# Mutations in a minibinder against a Bacillaceae Replication-relaxation protein

The binder covered a patch of strands and neighboring loops, including the tail of the chain shown, on the Replication-relaxation protein from Bacillaceae. Nothing was tested at the bench: all structures and effects on binding were model predictions.

Target sequence (possibly a single domain): MLKQRDRNIIQALQLFRCLSRDQISSLFFSKLKNPITSTNYVLKRLRREGYIMANENHVPYIYFSNPPAIKFNSQKVNHYLAIADFYISVNRYSKPSVFHVEPRYGANFMQPDIFMIWNGTPIFVEIQNSIYSASLMNEKFNRYLHYYQSNEWKNEGWNLTKEPCFPLIWIVSKKTNYPLSFADLTIIQTSDVESFISNDLFV

Starting binder: SKQFKKPEEFLKSLKKKLKDDDTDQLLSYLKKHFPILMAGDNPRYYAQKVVYFAENRFGADSDVAKEILKLMRDAVREVRKR

A model of the two together, with the target as the first chain:
Amino acid sequence: MLKQRDRNIIQALQLFRCLSRDQISSLFFSKLKNPITSTNYVLKRLRREGYIMANENHVPYIYFSNPPAIKFNSQKVNHYLAIADFYISVNRYSKPSVFHVEPRYGANFMQPDIFMIWNGTPIFVEIQNSIYSASLMNEKFNRYLHYYQSNEWKNEGWNLTKEPCFPLIWIVSKKTNYPLSFADLTIIQTSDVESFISNDLFV
Amino acid sequence: SKQFKKPEEFLKSLKKKLKDDDTDQLLSYLKKHFPILMAGDNPRYYAQKVVYFAENRFGADSDVAKEILKLMRDAVREVRKR
Repeated sequence: MLKQRDRNIIQALQLFRCLSRDQISSLFFSKLKNPITSTNYVLKRLRREGYIMANENHVPYIYFSNPPAIKFNSQKVNHYLAIADFYISVNRYSKPSVFHVEPRYGANFMQPDIFMIWNGTPIFVEIQNSIYSASLMNEKFNRYLHYYQSNEWKNEGWNLTKEPCFPLIWIVSKKTNYPLSFADLTIIQTSDVESFISNDLFV
Repeated sequence: SKQFKKPEEFLKSLKKKLKDDDTDQLLSYLKKHFPILMAGDNPRYYAQKVVYFAENRFGADSDVAKEILKLMRDAVREVRKR
């Protein structure tokens, strides 16, 4: 018998593709007296009952929906864990009302790691763990410019009921000084969520 | 005394004003018109864009960019009190 929290855990595994035990604990059990113990108990039950799966070759275990959204040994697992870490970090300050992992906008356009609406503001996020050349980063952001110039973004649901807003673009990376000169794009480069909010404009 | 109907109309005008070297005139213009950026559902979005434009034009360490940041910060704080 599924409780509401059980359903929320399963939905999160589908949204994020996978989550570590500690991420699940942070998202759903942080207010309990013994959050890790409670997390382990619930996850053991959900596995036993066939609702979720675990990769036991990872410490701590990485959990997946059943059927899984990605293969256990996918080379993208660490990328999806980083996306979930980003969500947890922003959620500490304010819960995004929309959070989409790797949304698709068309073959010739960008594929951001995240689209979210956070405190009413639409934001594309790039979780940039690898340091790219300036050339590669400019190539990526030319695809954002093509999407902007297409005007297809005006047809997105967040734009249909009010004045169209092209999302801010937020690069989270150890390198925060990519030379990106795109007059029509607002590109904010920070090392983490705390740096983004440090000017006190957003939260 | 022009009144802007849409935030983006004002932002387009502001981007033109940012090319001017007279920063006192720029600050007066922003102070007069910024309430349209705060009136709708997206005050944080527009505040970030104004600061982004100012920092790109003048540098984040410039006196004018810091003054614009302070103005936008105060404006967003007032909206949050509502």

The binder met this surface mainly through helices 3 and 4. It had 82 residues, so every higher residue number below belongs to the target, and all lower ones named belong to the binder. A script chose the mutations, and each step was built on and compared with the best design so far.

## 1. p.Asn42Arg

Asn42, in a binder loop, only grazed target Gly120, Lys162 and Cys165. Its mutation to arginine was expected to reduce affinity sharply and was dropped. The variant could not be placed reliably on the target, a result that asparagine's sparse contacts did not explain.

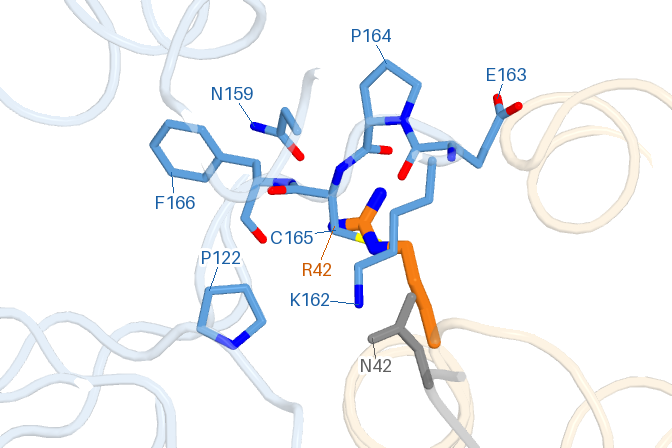
p.Asn42Arg overlaid on the earlier pose near target Lys162 and Cys165, with the old side chain gray, the new one orange and target residues blue. Throughout, dashed lines are the polar contacts of just the one model drawn; the text follows the consensus of the predictions, so the two can differ.

## 2. p.Tyr52Glu

Tyr52, on helix 3, lay against target Thr186 and Ile187 and hydrogen-bonded to the backbone of Leu185 and Ile187. Glutamate brought a large predicted loss and was discarded. No trustworthy binding mode emerged. Probably a carboxylate could neither cover the strand like a ring nor donate a hydrogen bond to it.

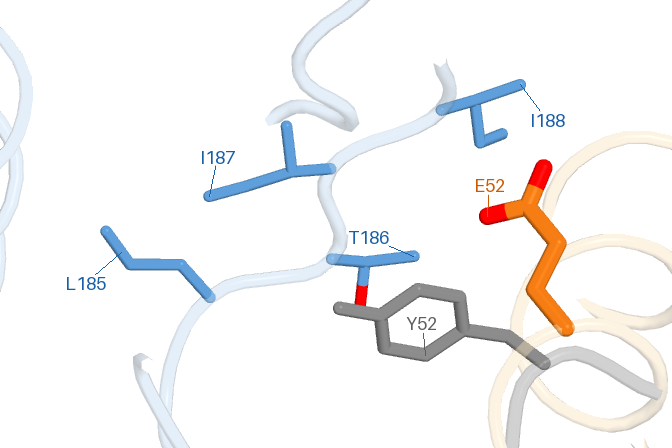
p.Tyr52Glu overlaid on the earlier pose beside target Leu185 to Ile188.

## 3. p.Lys6Arg and p.Leu69Ser

Loop residue Lys6 touched target Glu163, while Leu69 on helix 4 rested on Asn199 and Leu201. The pair was predicted to be severely damaging and was rejected. Neither new residue held a lasting contact, and binder Val51 also left Leu201. Serine was probably too small and polar to cover that leucine, though its effect was not isolated.

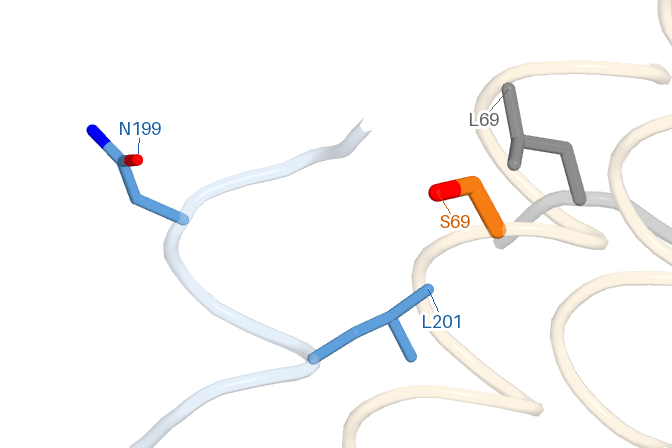
p.Leu69Ser with target Asn199 and Leu201.

## 4. p.Lys6Gln and p.Leu69Ala

This step again replaced Lys6, beside target Glu163, and Leu69, against Asn199 and Leu201. The variant was expected to be a much weaker binder and was set aside. Both positions disengaged, and Val51 again lost Leu201. This suggested that position 69 needed nonpolar bulk, although losing Lys6 may have contributed.

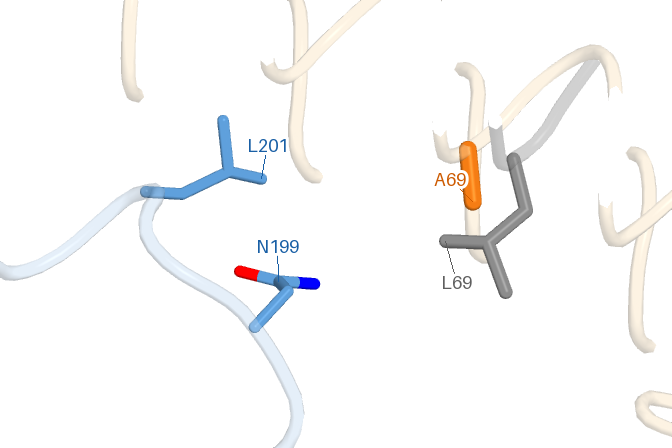
p.Leu69Ala with target Asn199 and Leu201.

## 5. p.Tyr52His

Histidine replaced the tyrosine lying along target Leu185 to Ile187. The mutation was predicted to be tolerated, with no real gain, so tyrosine stayed. His52 touched Thr186 and Ile188 and kept the bond to the Ile187 backbone, suggesting that another hydrogen-bonding ring could serve. Elsewhere, binder Lys49 gained a bond to Thr186, while helix 4 lost contacts with Asp200 and Val203.

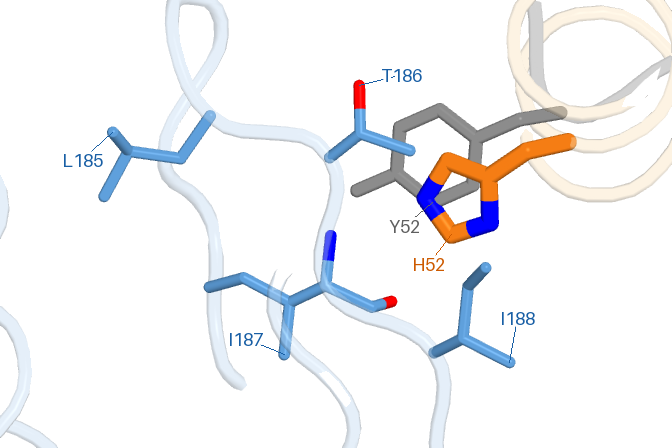
p.Tyr52His beside target Leu185 to Ile188.

## 6. p.Lys6Tyr and p.Glu8Asn

Lys6 leaned on target Glu163, and Glu8 on helix 1 just brushed Glu163 and Pro164. Affinity was expected to stay about the same, and neither mutation was kept. Asn8 hydrogen-bonded to both target residues and binder Tyr46 to Glu163, but Tyr6 hardly reached the target. Gains and losses may have canceled.

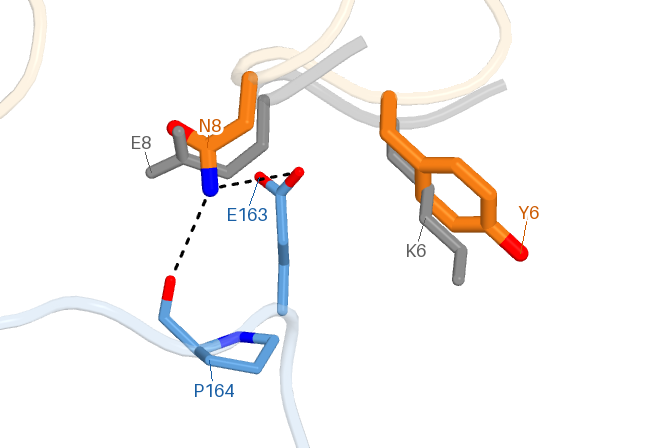
p.Lys6Tyr and p.Glu8Asn with target Glu163 and Pro164.

## 7. p.Gln48Asn

Gln48, on helix 3, sat against target Leu168, Leu201 and Phe202. Shortening it by one carbon was computed to be unfavorable, so glutamine remained. Asn48 touched the same residues, leaving no clear explanation in the contacts; the shorter side chain perhaps fitted less snugly.

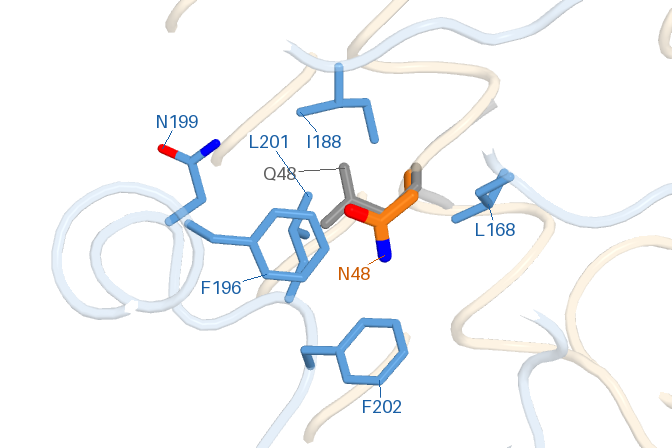
p.Gln48Asn among target Leu168, Leu201 and Phe202.

## 8. p.Leu69Met and p.Arg73Ile

On helix 4, Leu69 covered target Asn199 and Leu201, while Arg73 touched Asp200 and bonded to the Asn199 backbone. The mutations gave a large predicted loss and were dropped. Both new residues still met the target's tail, but Val51 lost Leu201. Isoleucine's lack of charge and side-chain hydrogen bonding may have mattered, as may methionine's different shape.

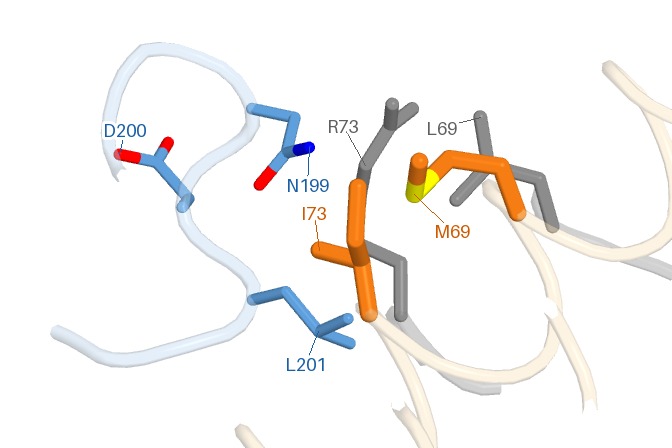
p.Leu69Met and p.Arg73Ile with target Asn199, Asp200 and Leu201.

## 9. p.Arg44Phe and p.Tyr52Gln

Arg44, on helix 3, contacted target Asn119 and Phe202 and bonded to the latter's backbone; Tyr52 bonded to Leu185 and Ile187. Replacing both was expected to reduce affinity greatly, and the variant was rejected. Phe44 reached Thr121, Leu201 and Phe202, and Gln52 reached Thr186, Ile188 and Ile197. Neither kept the bonds to the target backbone, a plausible cost that could not be assigned to one mutation.

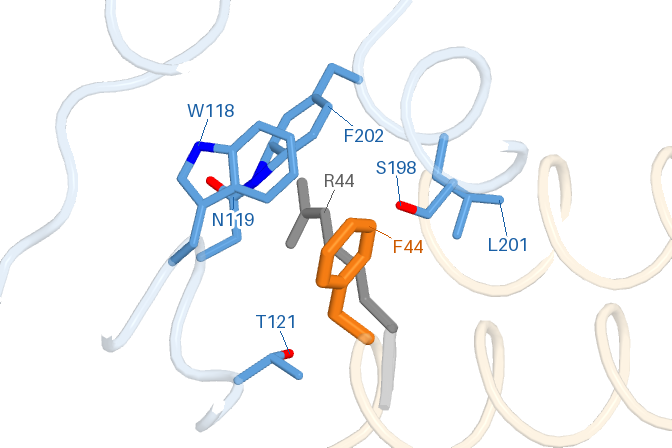
p.Arg44Phe near target Asn119, Thr121, Leu201 and Phe202.

## 10. p.Arg44Ile and p.Arg80Phe

Arg44 and, on helix 4, Arg80 hydrogen-bonded to the target backbone at Phe202 and Val203, respectively. The pair was computed to be highly unfavorable and was discarded. The binder's placement became uncertain, possibly because nonpolar side chains could not satisfy the backbone oxygens at the end of the target chain.

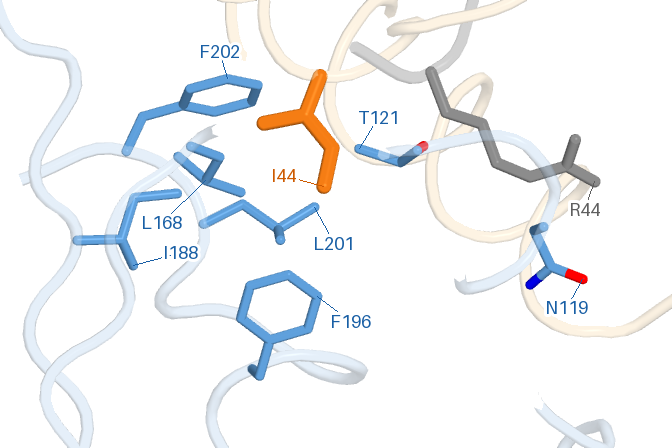
p.Arg44Ile near target Asn119, Thr121 and Phe202.

## 11. p.Glu8Ser

Glu8 made only glancing contact with target Glu163 and Pro164. Serine was expected to enhance affinity, and this variant became the best design so far. Ser8 hydrogen-bonded to Glu163 through both backbone and side chain, and binder Lys49 gained a bond to Thr186. Replacing a like charge with a small donor probably helped, although similar bonds from Asn8 had brought no net gain alongside p.Lys6Tyr.

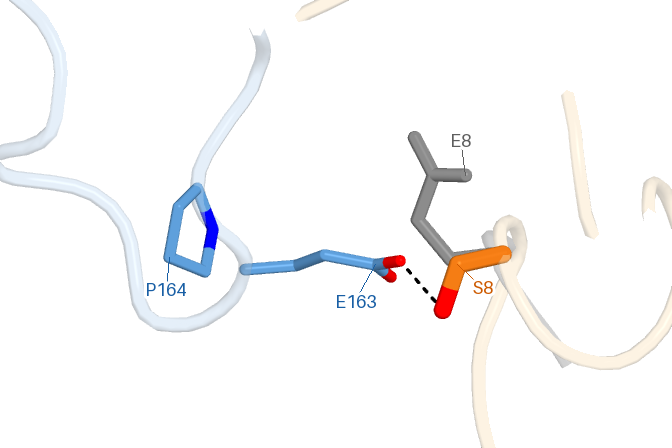
p.Glu8Ser with target Glu163 and Pro164.

## 12. p.Tyr52Ala

In the design carrying Ser8, Tyr52 covered target Thr186 and Ile187 and bonded to the Ile187 backbone. Alanine was predicted to be damaging and was not kept. It scarcely reached the strand, and binder Lys6 and Ser8 lost Glu163. The ring probably helped seat the binder as a whole.

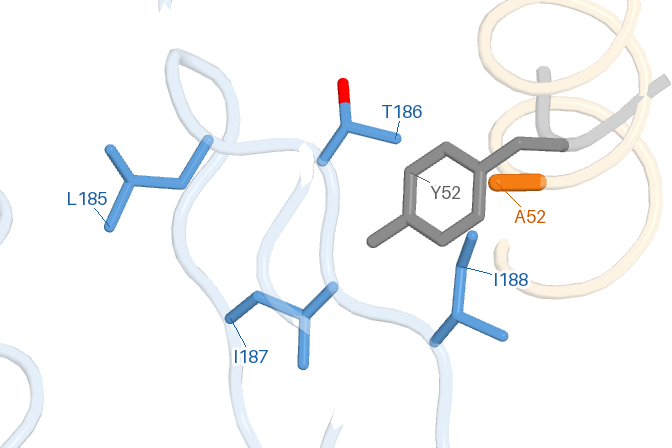
p.Tyr52Ala beside target Leu185 to Ile188.

## 13. p.Lys49Arg

Lys49, on helix 3, hydrogen-bonded to target Thr186. The arginine variant was expected to be a far weaker binder and was dropped. The binder adopted a different pose, with Arg49 bonding to Thr121 and the backbone of Asn119 and Val203. Positive charge alone was apparently insufficient, and the bulkier group may not have fitted the original site.

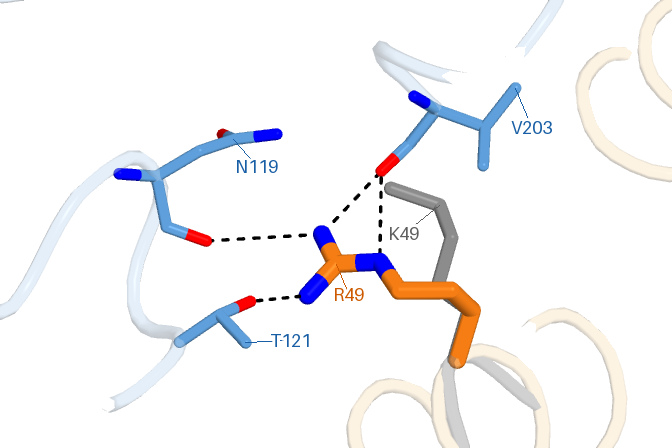
p.Lys49Arg near target Asn119, Thr121 and Val203, with the old binder overlaid on the new pose.

## 14. p.Tyr46Ala

Tyr46, on helix 3, only skimmed target Glu163 and Cys165. Truncating it produced a large predicted loss, so tyrosine stayed. Ala46 made no persistent contact, binder Tyr45 stopped packing against Phe166, and Lys49 lost its bond to Thr186. The ring may have supported its neighbors at the interface.

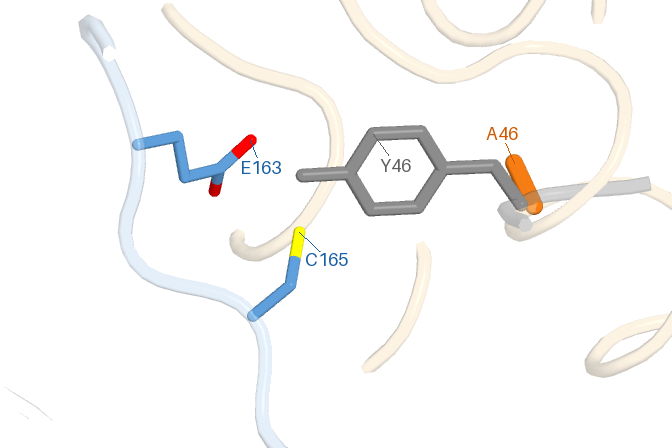
p.Tyr46Ala with target Glu163 and Cys165.

## 15. p.Ala47Leu

Ala47, on helix 3, lay just within reach of target Leu201. Leucine was computed to be strongly unfavorable and was rejected. Its contact with Leu201 remained marginal, while binder Arg73 gained contacts with Ser198 and Asn199. These changes did not explain the result; crowding within the binder was one possibility.

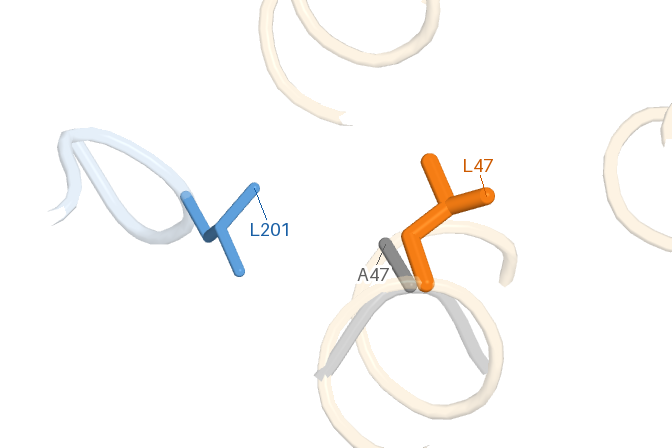
p.Ala47Leu with target Leu201.

## 16. p.Lys49Ala

Alanine replaced the lysine bonded to target Thr186. This was expected to reduce affinity steeply, and Lys49 was retained. No reliable complex was obtained. Together with the arginine result, this suggested that the site depended on lysine's particular reach and slim shape.

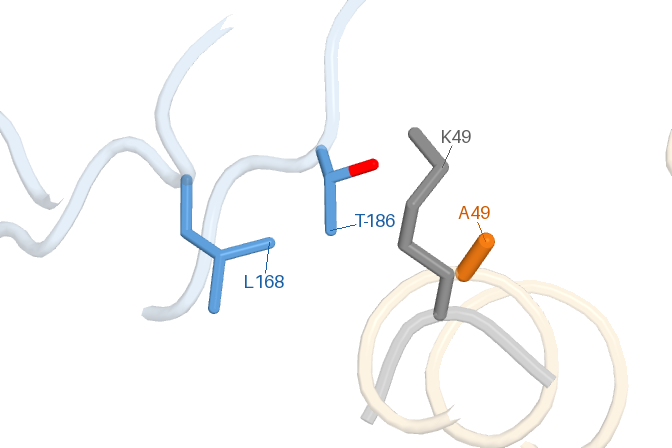
p.Lys49Ala overlaid on the earlier pose near target Leu168 and Thr186.

## 17. p.Asn42Arg and p.Arg77Lys

Asn42 lightly touched target Gly120 and Cys165, while Arg77 on helix 4 formed a salt bridge with Asp200. The pair was predicted to be advantageous, and both mutations were kept. Arg42 lay against Cys165 and bonded to the Trp158 backbone, whereas Lys77 held no stable contact. The new loop contacts may have outweighed the lost bridge. However, p.Asn42Arg alone had given a large predicted loss in step 1, so any benefit presumably depended on Ser8, Lys77 or both.

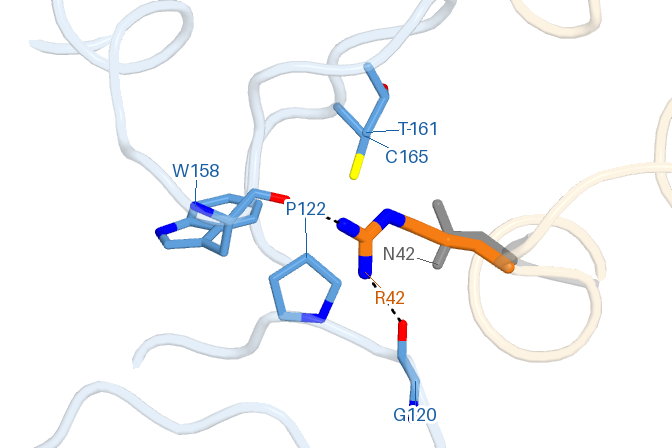
p.Asn42Arg near target Gly120, Trp158 and Cys165.

## The resulting design and what the predictions favored

The best design overall carried p.Glu8Ser, p.Asn42Arg and p.Arg77Lys. It was expected to be a much stronger binder than the starting design, and its interface was modeled with confidence.

Final binder: SKQFKKPSEFLKSLKKKLKDDDTDQLLSYLKKHFPILMAGDRPRYYAQKVVYFAENRFGADSDVAKEILKLMRDAVKEVRKR

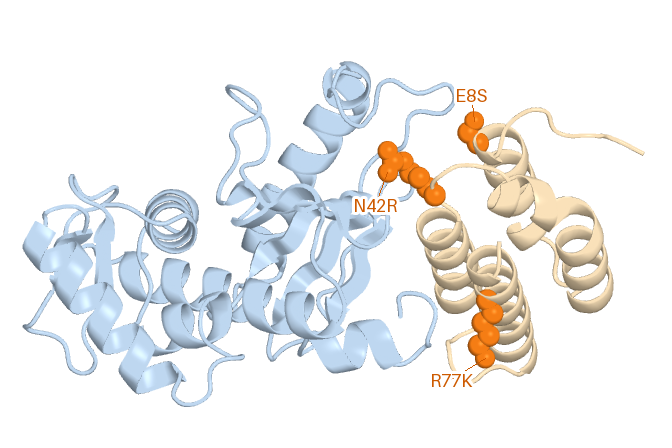
The final complex, with the target pale blue, the binder pale orange and side chains that differ from the start as orange spheres.

The predictions favored an interface centered on helix 3: a hydrogen-bonding ring, tyrosine or histidine, at position 52 along the target's Ile187 strand, lysine at 49 for Thr186, and glutamine at 48 against Leu168 and Phe202. Binder Tyr45 contacted target Thr121, Cys165, Phe166 and Leu168 but was never varied. Paired mutations suggested, less firmly, keeping leucine at 69 over Leu201 and arginines at 44, 73 and 80 for the target's tail. At the rim, serine at 8 suited Glu163, while arginine at 42 was favored only alongside Ser8 and Lys77.

The predictions argued against glutamate or alanine at 52, arginine or alanine at 49, and exchanging donors to the target backbone for nonpolar side chains. They also favored preserving the ring at 46 and a small residue at 47, even though both had little direct contact with the target.